Biochemist: The target is a DUF3822 domain-containing protein from Sphingobacterium: MKYTSKNFHLHYIPQYKLFVKADFLEDTLIVVDESNEVQAMFSYPTNEPDAEAIKLLGLPFQYVFVSLPVQSLVFIPAEVYQEENHPLYQTFLIDDHVERTQVYTLDNLQITASYQYDLLLYNRWRAIFPHAKFAADFQFILTEVQTYIPMQGTVLGAHFNNTQVELFGFKNGKFLFYNVFDINNVDDLNYFVLTTCQAFDLPIRLHKILISGVNVEHEYSIALSHFANRTEFLQTQVDLYADDEDIAKEANKFNIIATALLCVS

The starting nanobody, numbered sequentially along its chain, is: EVQLVESGGGLVQAGGSLRLSCAASGSNSRFFNSRWYRQAPGKQRELVASIRNNGITNYVDSVKGRFTISRDNAENTLYLQMNSLKPEDTAVYYCWDRDPEDPFKFYWGQGTQVTVSS

The predicted pose of the binder on its target:
């Protein structure tokens, strides 16, 4: 994907905001103005930017926000989390270096996440944009999902990103789990849904399925709809605008995590 | 800590009007990306209207043309003007706002009851 608006100008960079979605397969850069109009969008194989994308790297954007995959992630109920036990929680992570571990508490869900970004991706983007703000997809997803969770009933959520699905669950308004699985087809998806529901004592006829990252016509959406009485698609009230309808559609695949572009001080 | 407090609810005849208010208080409180939700008895909470920091508004189809969301930054107050009320609008109405500095924080009000009699 290569797109530059005719309204794009380099002298406006200090007024533009940059969103970066980095993962193991593809880097995506989305430049927006103050009105959330897409001024540029580039997608390229991870760490292989073309000449036009390179021109954007290191520029003094008003804000730079980088979304990264996590290397490992553990949730601890906030009521039992203790900072002095941080080294113990870290033993459940892939990398036991304390200085690389991030901690974030989701107050409304009463859980604390202890997690590590992929080190190579983190170091790369920190070097390109030393002052960028970083976050993981689970932070956006678990924040935005809260308004969809009923006080009673069972909910399973699925967020799709490339070959991965992030499954998460709630029962009677309370958070149960958040796990990431590699899937290649619908049979893989069905397997992980069924085994996860069994592990957390959830019925296979759920009250609600929440879907993100694929549309209603996708084979995964159709498969998931068979597990619940209701299917909803998780979306924010944030829209990214472009004159070209195809560009707007592509940019809005990231609308949940583009919420960070709304939070400018 | 930010606190949101709704007011203006009550009993009204079908076809009538009400104006809900939501006042924000606390250190550094201001409305940013704001919403009104409602929850009828036995129903799930649903979005009614939203207003973004840049003023863009959205409404659920069932209230379009009848309800208007607005914000007064000088008075630090969010409003919902509800016209042509129907019995199916009966619910507890909640204001909601996203923290202007932390994308992962938001605040709920306590709710105000709106009852529309036939």
């Amino acid at each position: 994907m290569k797109y530059t608006s005719k309204n794009f100008h380099l002298h406006y960079i200090p007024q533009y905001k940059l969103f970066v979605k980095a993962d193991f397969l593809e880097d995506t850069l989305i430049v927006v103005d103050e009105s959330n109009e897409v001024q540029a969008m580039f997608s390229y194989p991870t760490n292989e930017p073309d000449a036009e994308a390179i021109k954007l790297l290191g520029l003094p954007f008003q804000y730079v926000f980088v979304s990264l995959p996590v290397q490992s992630l553990v949730f601890i109920p906030a009521e039992v989390y203790q900072e002095e036990n941080h080294p113990l929680y870290q033993t459940f992570l892939i990398d036991d270096h304390v200085e690389r571990t991030q901690v974030y508490t989701l107050d409304n869900l009463q859980i604390t996440a202890s997690y590590q970004y992929d080190l190579l991706l983190y170091n790369r983007w920190r070097a390109i944009f030393p002052h960028a703000k970083f976050a993981a997809d689970f932070q956006f997803i678990l924040t935005e999902v809260q308004t969809y969770i009923p006080m009673q009933g069972t909910v399973l959520g699925a967020h799709f990103n490339n070959t991965q699905v992030e499954l998460f669950g709630f029962k009677n308004g309370k958070f149960l789990f958040y796990n990431v699985f590699d899937i290649n087809n619908v049979d893989d998806l069905n397997y992980f849904v069924l085994t996860t529901c069994q592990a957390f004592d959830l019925p296979i006829r759920l009250h609600k399925i929440l879907i993100s990252g694929v549309n209603v016509e996708h084979e995964y959406s159709i498969a998931l709809s068979h597990f619940a009485n209701r299917t909803e698609f998780l979306q924010t009230q944030v829209d990214l605008y472009a004159d070209d309808e195809d560009i707007a559609k592509e940019a809005n695949k990231f609308n949940i995590i583009a919420t960070a572009l709304l939070c400018v001080s | 800590e930010v606190q949101l407090v709704e007011s203006g609810g009550g009993l009204v005849q079908a076809g009538g009007s009400l104006r809900l208010s939501c006042a924000a208080s606390g250190s550094n409180s201001r409305f940013f990306n704001s919403r009104w939700y409602r929850q009828a008895p036995g129903k799930q909470r649903e979005l009614v209207a939203s207003i973004r920091n840049n003023g863009i508004t959205n409404y659920v189809d069932s209230v379009k043309g009848r309800f208007t969301i607005s914000r007064d930054n000088a008075e630090n107050t969010l409003y919902l003007q509800m016209n042509s009320l129907k019995p199916e609008d009966t619910a507890v109405y909640y204001c909601w706002d996203r923290d202007p500095e932390d994308p992962f924080k938001f605040y709920w009000g306590q709710g105000t009851q709106v009852t529309v009699s036939s």

All structures and binding effects here are predicted rather than measured.

What does Arg98→His + Pro103→Lys do to the nanobody?

Structural biologist: The calculation strongly disfavors it. In the starting CDR3 loop, Arg98 forms a salt bridge with target Glu144 and rests on Thr259, while Pro103 lies against target Ala260 and Cys263. The variant cannot be placed reliably. Histidine is shorter and mostly neutral, and lysine brings charge to a nonpolar patch, so either could be responsible.

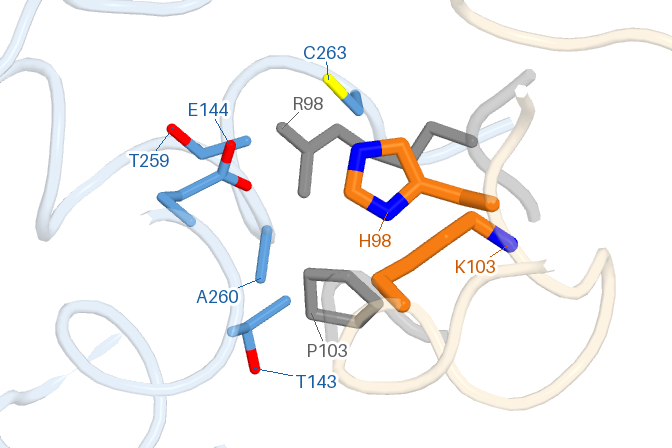
Arg98→His + Pro103→Lys near target Glu144, Thr259, Ala260 and Cys263, with old side chains gray, new ones orange and target residues blue. Dashes in these pictures mark polar contacts in a single prediction; some don't hold up in repeat predictions, and the text doesn't count them.

Biochemist: What about Phe104→Thr + Phe106→Leu?

Structural biologist: This is predicted to destabilize the complex greatly. In CDR3, Phe104 nestles among target Tyr104, Ala135, Gln139 and Phe140, and Phe106 covers target Asn108, Thr143 and Gln146. No dependable binding mode remains, probably because smaller side chains cannot cover the same surface.

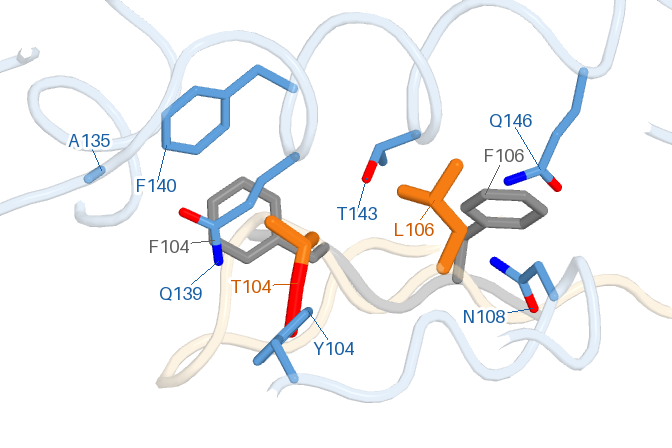
Phe104→Thr + Phe106→Leu beside target Tyr104, Asn108, Phe140 and Thr143.

Biochemist: And Arg98→Pro alone?

Structural biologist: It is strongly disfavored, with no convincing placement on the target. Proline cannot pair with target Glu144 and also constrains the backbone, so the cost may involve both charge and loop shape.

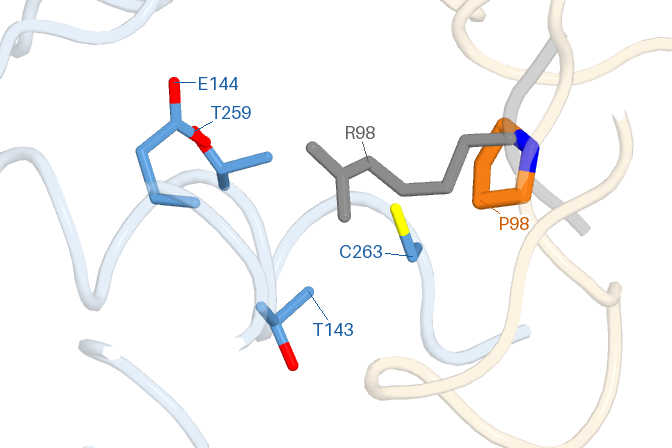
Arg98→Pro near target Glu144 and Thr259.

Biochemist: How does Pro103→Ile fare?

Structural biologist: The calculation favors it, making this the best design so far. Isoleucine keeps the contact with target Cys263 and trades Ala260 for Phe140, a plausible partner for a larger hydrophobic side chain. Binder Asp102 also settles against target Tyr104, although packing on target Pro150, Tyr241 and Thr259 is lost.

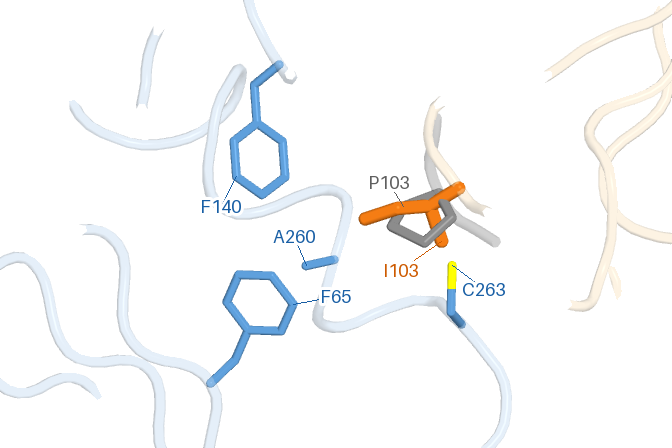
Pro103→Ile among target Phe65, Phe140, Ala260 and Cys263.

Biochemist: From there, what does Arg30→Glu + Ile103→Pro do?

Structural biologist: A large destabilization is predicted. Position 30, in CDR1, has no lasting contact in either form. Proline meets target Thr259, Ala260 and Cys263 but gives up Phe140. That loss is a likely contributor, though the glutamate's share is unknown.

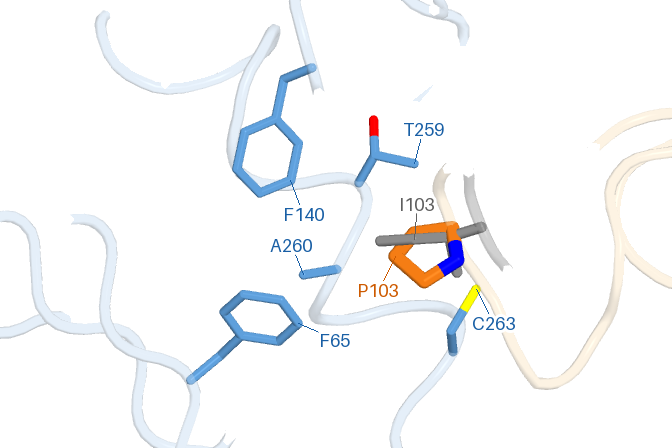
Ile103→Pro near target Phe140, Thr259, Ala260 and Cys263.

Biochemist: And Ile103→Met + Phe104→Leu?

Structural biologist: The pair is strongly disfavored, leaving no reliable pose. Both original side chains touch target Phe140, and binder Phe104 makes a backbone hydrogen bond to target Thr143. The replacements are still hydrophobic, which suggests that shape matters here too.

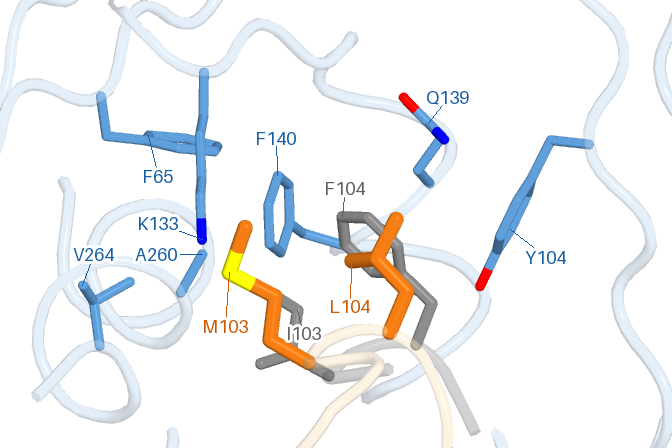
Ile103→Met + Phe104→Leu beside target Tyr104, Gln139 and Phe140.

Biochemist: What comes of Asn33→Met + Asn58→Thr?

Structural biologist: Predicted stability is essentially unchanged, and neither mutation is kept. In CDR1, methionine turns a glancing contact with target Leu262 into packing, without evident net benefit. In CDR2, position 58 only brushes target Gln237 either way.

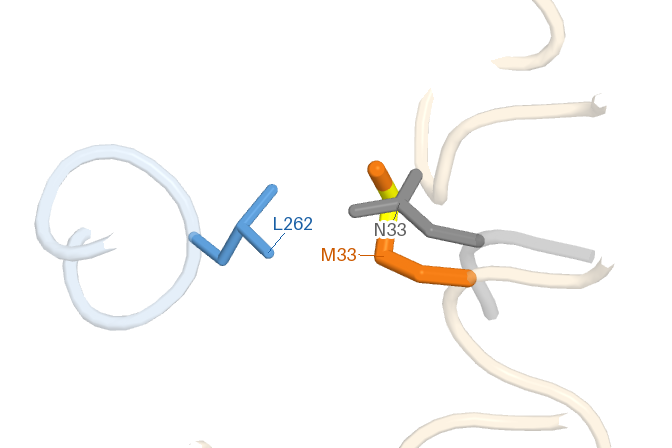
Asn33→Met next to target Leu262.

Biochemist: What about Asn33→Ser + Arg52→Ile?

Structural biologist: This step is predicted to stabilize the complex, and both mutations carry forward. Ser33, like asparagine, grazes target Leu262. In CDR2, Ile52 exchanges arginine's hydrogen bond to the target Gln237 backbone for light contact with Asn36, Gln237, Val238 and Leu262. Binder Asn54 gains a hydrogen bond to the target Glu34 backbone, and binder Ile56 meets target Tyr241. Removing the long arginine may let the loop settle, but neither mutation is isolated.

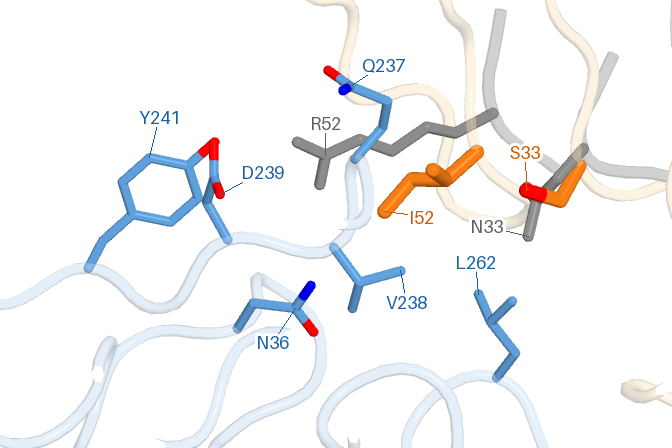
Asn33→Ser + Arg52→Ile near target Asn36, Gln237, Val238 and Leu262.

Biochemist: And Arg30→Asp + Asn53→Ser?

Structural biologist: It is favored and becomes the best design so far. Position 30 still lacks a steady partner, while Ser53 in CDR2 skims target Leu262 and no longer Val264. These contacts explain little, though binder Asn54 gains a hydrogen bond to target Asn36, suggesting an indirect effect.

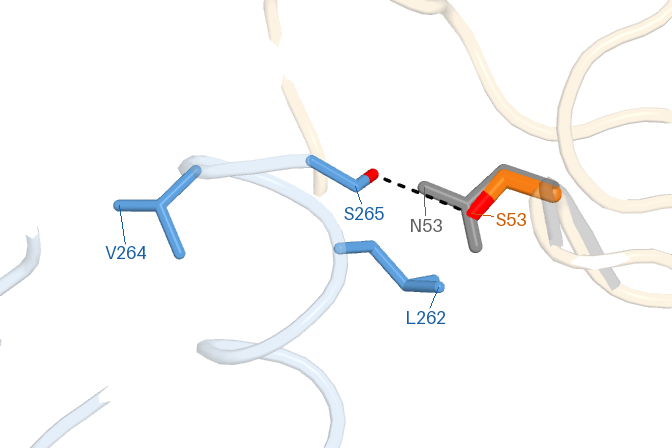
Asn53→Ser near target Leu262, Val264 and Ser265.

Biochemist: How does Ile52→Val + Phe106→Ser compare?

Structural biologist: It is heavily disfavored, and the pose becomes uncertain. By now Ile52 sits against target Val238 and Leu262, while Phe106 covers target Asn108, Thr143 and Gln146. Both mutations remove nonpolar surface, and losing the ring is plausibly the greater cost.

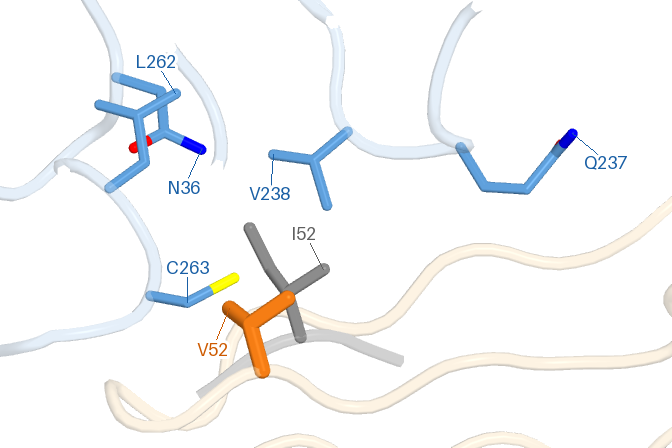
Ile52→Val beside target Val238 and Leu262.

Biochemist: What happens with Ser53→Asn + Ile103→Pro?

Structural biologist: The complex is predicted to be much less stable. Asn53 only grazes target Lys17 and Leu262. Proline retains target Cys263 but loses Phe140 and Thr259, and binder Ile52 leaves target Val238. This again fits a preference for isoleucine at 103, although both reversions may contribute.

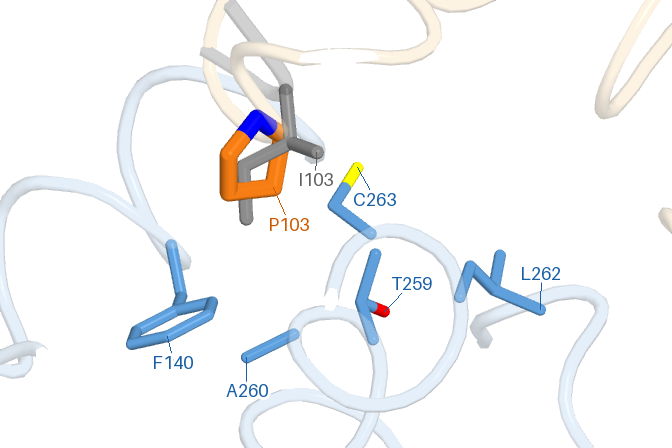
Ile103→Pro near target Phe140, Thr259 and Cys263.

Biochemist: And Ser33→Tyr + Asn54→Lys?

Structural biologist: The calculation strongly disfavors them. Tyr33 gains packing on target Leu262 and a hydrogen bond to the Thr236 backbone. Lys54 forms a salt bridge with target Glu34, replacing hydrogen bonds to that residue's backbone and to Asn36. However, binder Ile56, Arg98 and Ile103 each lose some packing, so the bulkier residues may disturb the wider fit.

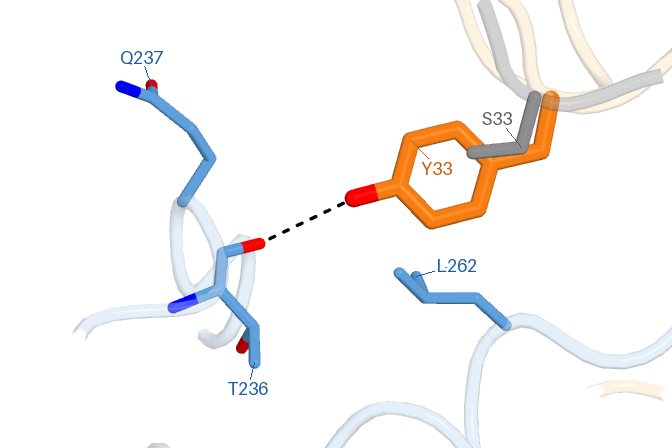
Ser33→Tyr beside target Thr236, Gln237 and Leu262.

Biochemist: What about Ile56→Leu + Phe104→Ser?

Structural biologist: That is predicted to be highly destabilizing, with no trustworthy placement. Leucine changes the branching of a CDR2 side chain that lies against target Asn36 and Tyr241. Serine removes the ring between target Tyr104 and Phe140, probably the larger disruption.

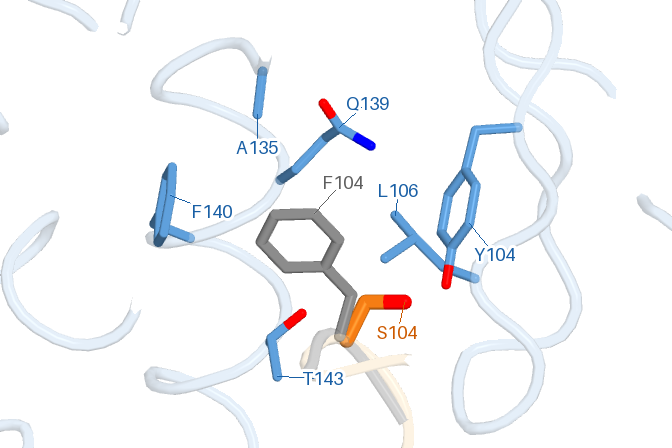
Phe104→Ser, laid onto the earlier design's pose, near target Tyr104, Ala135, Gln139 and Phe140.

Biochemist: And Phe104→Leu + Lys105→Arg?

Structural biologist: This step is strongly disfavored, and no clear pose emerges. Lys105 in CDR3 forms a salt bridge with target Asp107. Arginine preserves the charge, so suspicion falls on the missing aromatic ring, though arginine's different shape could also matter.

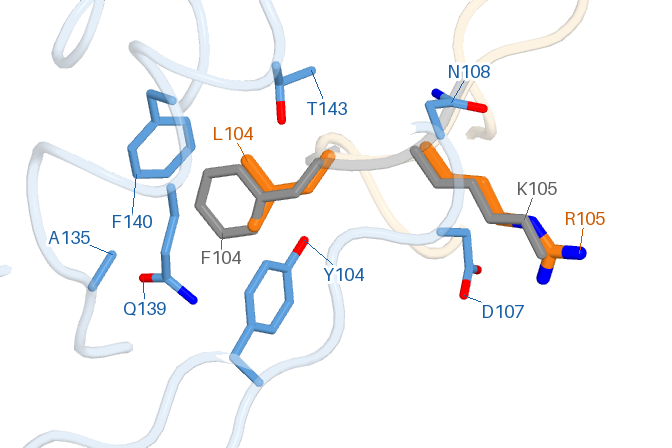
Phe104→Leu + Lys105→Arg near target Tyr104, Asp107 and Phe140.

Biochemist: What does Asn58→Tyr do alone?

Structural biologist: The calculation disfavors it. Asparagine lightly touches target Gln237, Asp239 and Tyr241, whereas tyrosine packs against Gln237. The contacts offer no clear explanation, though a large ring may suit this polar edge poorly.

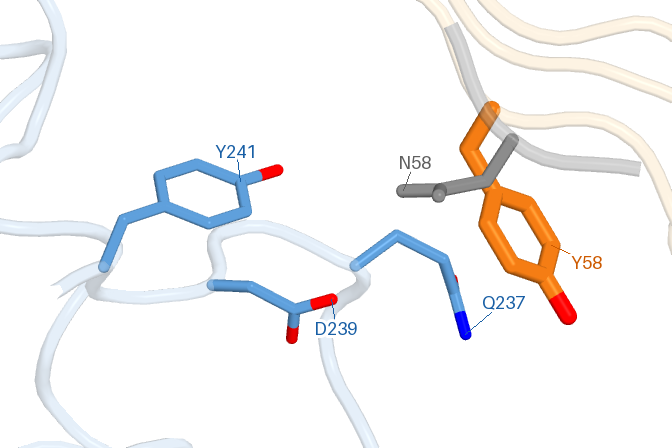
Asn58→Tyr beside target Gln237, Asp239 and Tyr241.

Biochemist: How about Ser50→Glu + Ile56→Met?

Structural biologist: A large loss of stability is predicted. Position 50 in CDR2 still meets target Gln237, and Met56 keeps target Tyr241 but loses Asn36. Packing around target Gln237 rearranges, and binder Arg35 loses its salt bridge to target Glu144 and its hydrogen bond to the Thr236 backbone. The new glutamate may be drawing that arginine away.

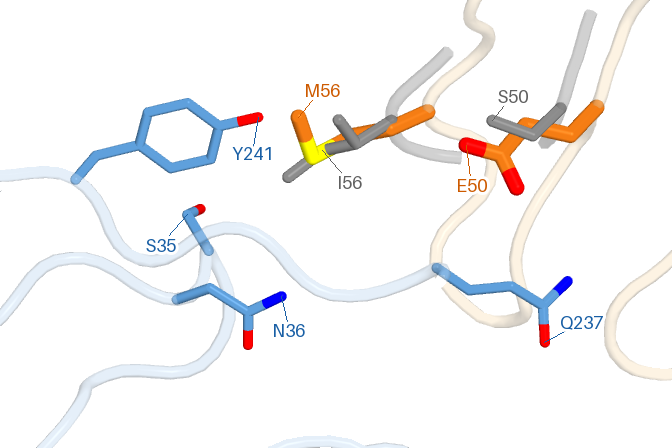
Ser50→Glu + Ile56→Met near target Asn36, Gln237 and Tyr241.

Biochemist: And Ser53→Asn + Phe104→Ala?

Structural biologist: It is strongly disfavored, with no reliable binding mode. Ser53 only skims target Leu262, and an earlier variant restoring Asn53 still had a defined pose. The likelier cause is alanine's inability to fill the space among target Tyr104, Ala135, Gln139 and Phe140.

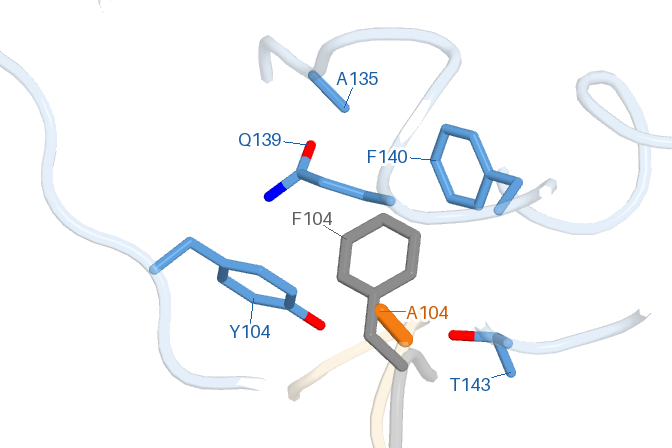
Phe104→Ala among target Tyr104, Ala135, Gln139 and Phe140.

Biochemist: Which design is best overall?

Structural biologist: The one carrying Arg30→Asp + Asn33→Ser + Arg52→Ile + Asn53→Ser + Pro103→Ile. It is strongly favored over the start, and its interface is predicted with confidence. Its sequence is: EVQLVESGGGLVQAGGSLRLSCAASGSNSDFFSSRWYRQAPGKQRELVASIISNGITNYVDSVKGRFTISRDNAENTLYLQMNSLKPEDTAVYYCWDRDPEDIFKFYWGQGTQVTVSS

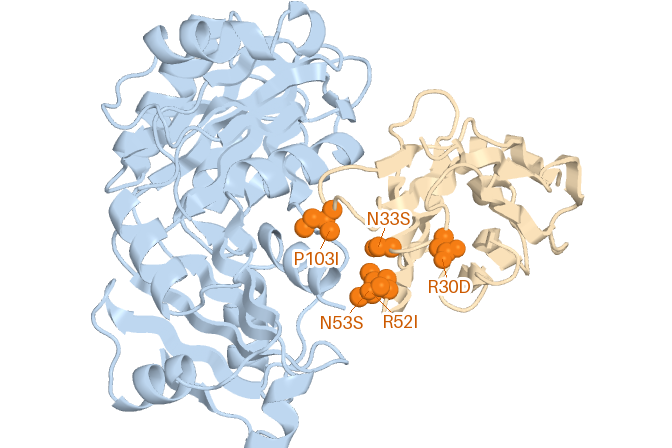
The whole final complex, with the target pale blue, the binder pale orange and side chains that differ from the start as orange spheres.

Biochemist: So what does this target want from a binder?

Structural biologist: The predictions favor a hydrophobic CDR3 core: Ile103 against target Phe140, Thr259 and Cys263, Phe104 between target Tyr104 and Phe140, and Phe106 across target Asn108, Thr143 and Gln146. Positive charges flank it, with binder Arg35 and Arg98 pairing with target Glu144, and binder Lys105 with target Asp107.

In CDR2, they favor Ile52 on target Val238 and Leu262, Ile56 on target Asn36 and Tyr241, and Asn54 hydrogen bonding to target Glu34 and Asn36. Small serines suit binder positions 33, 50 and 53. The framework adds Tyr37 and Trp108 on target Thr147, and Gln44 by target Pro150.

They argue against proline at binder positions 98 and 103, tyrosine at 58, and losing either CDR3 phenylalanine, although those rings are only replaced alongside other mutations. The same caveat applies to avoiding binder Tyr33, Glu50 and Lys54. A new local contact is not enough for a predicted gain, because the rest of the interface has to accommodate it.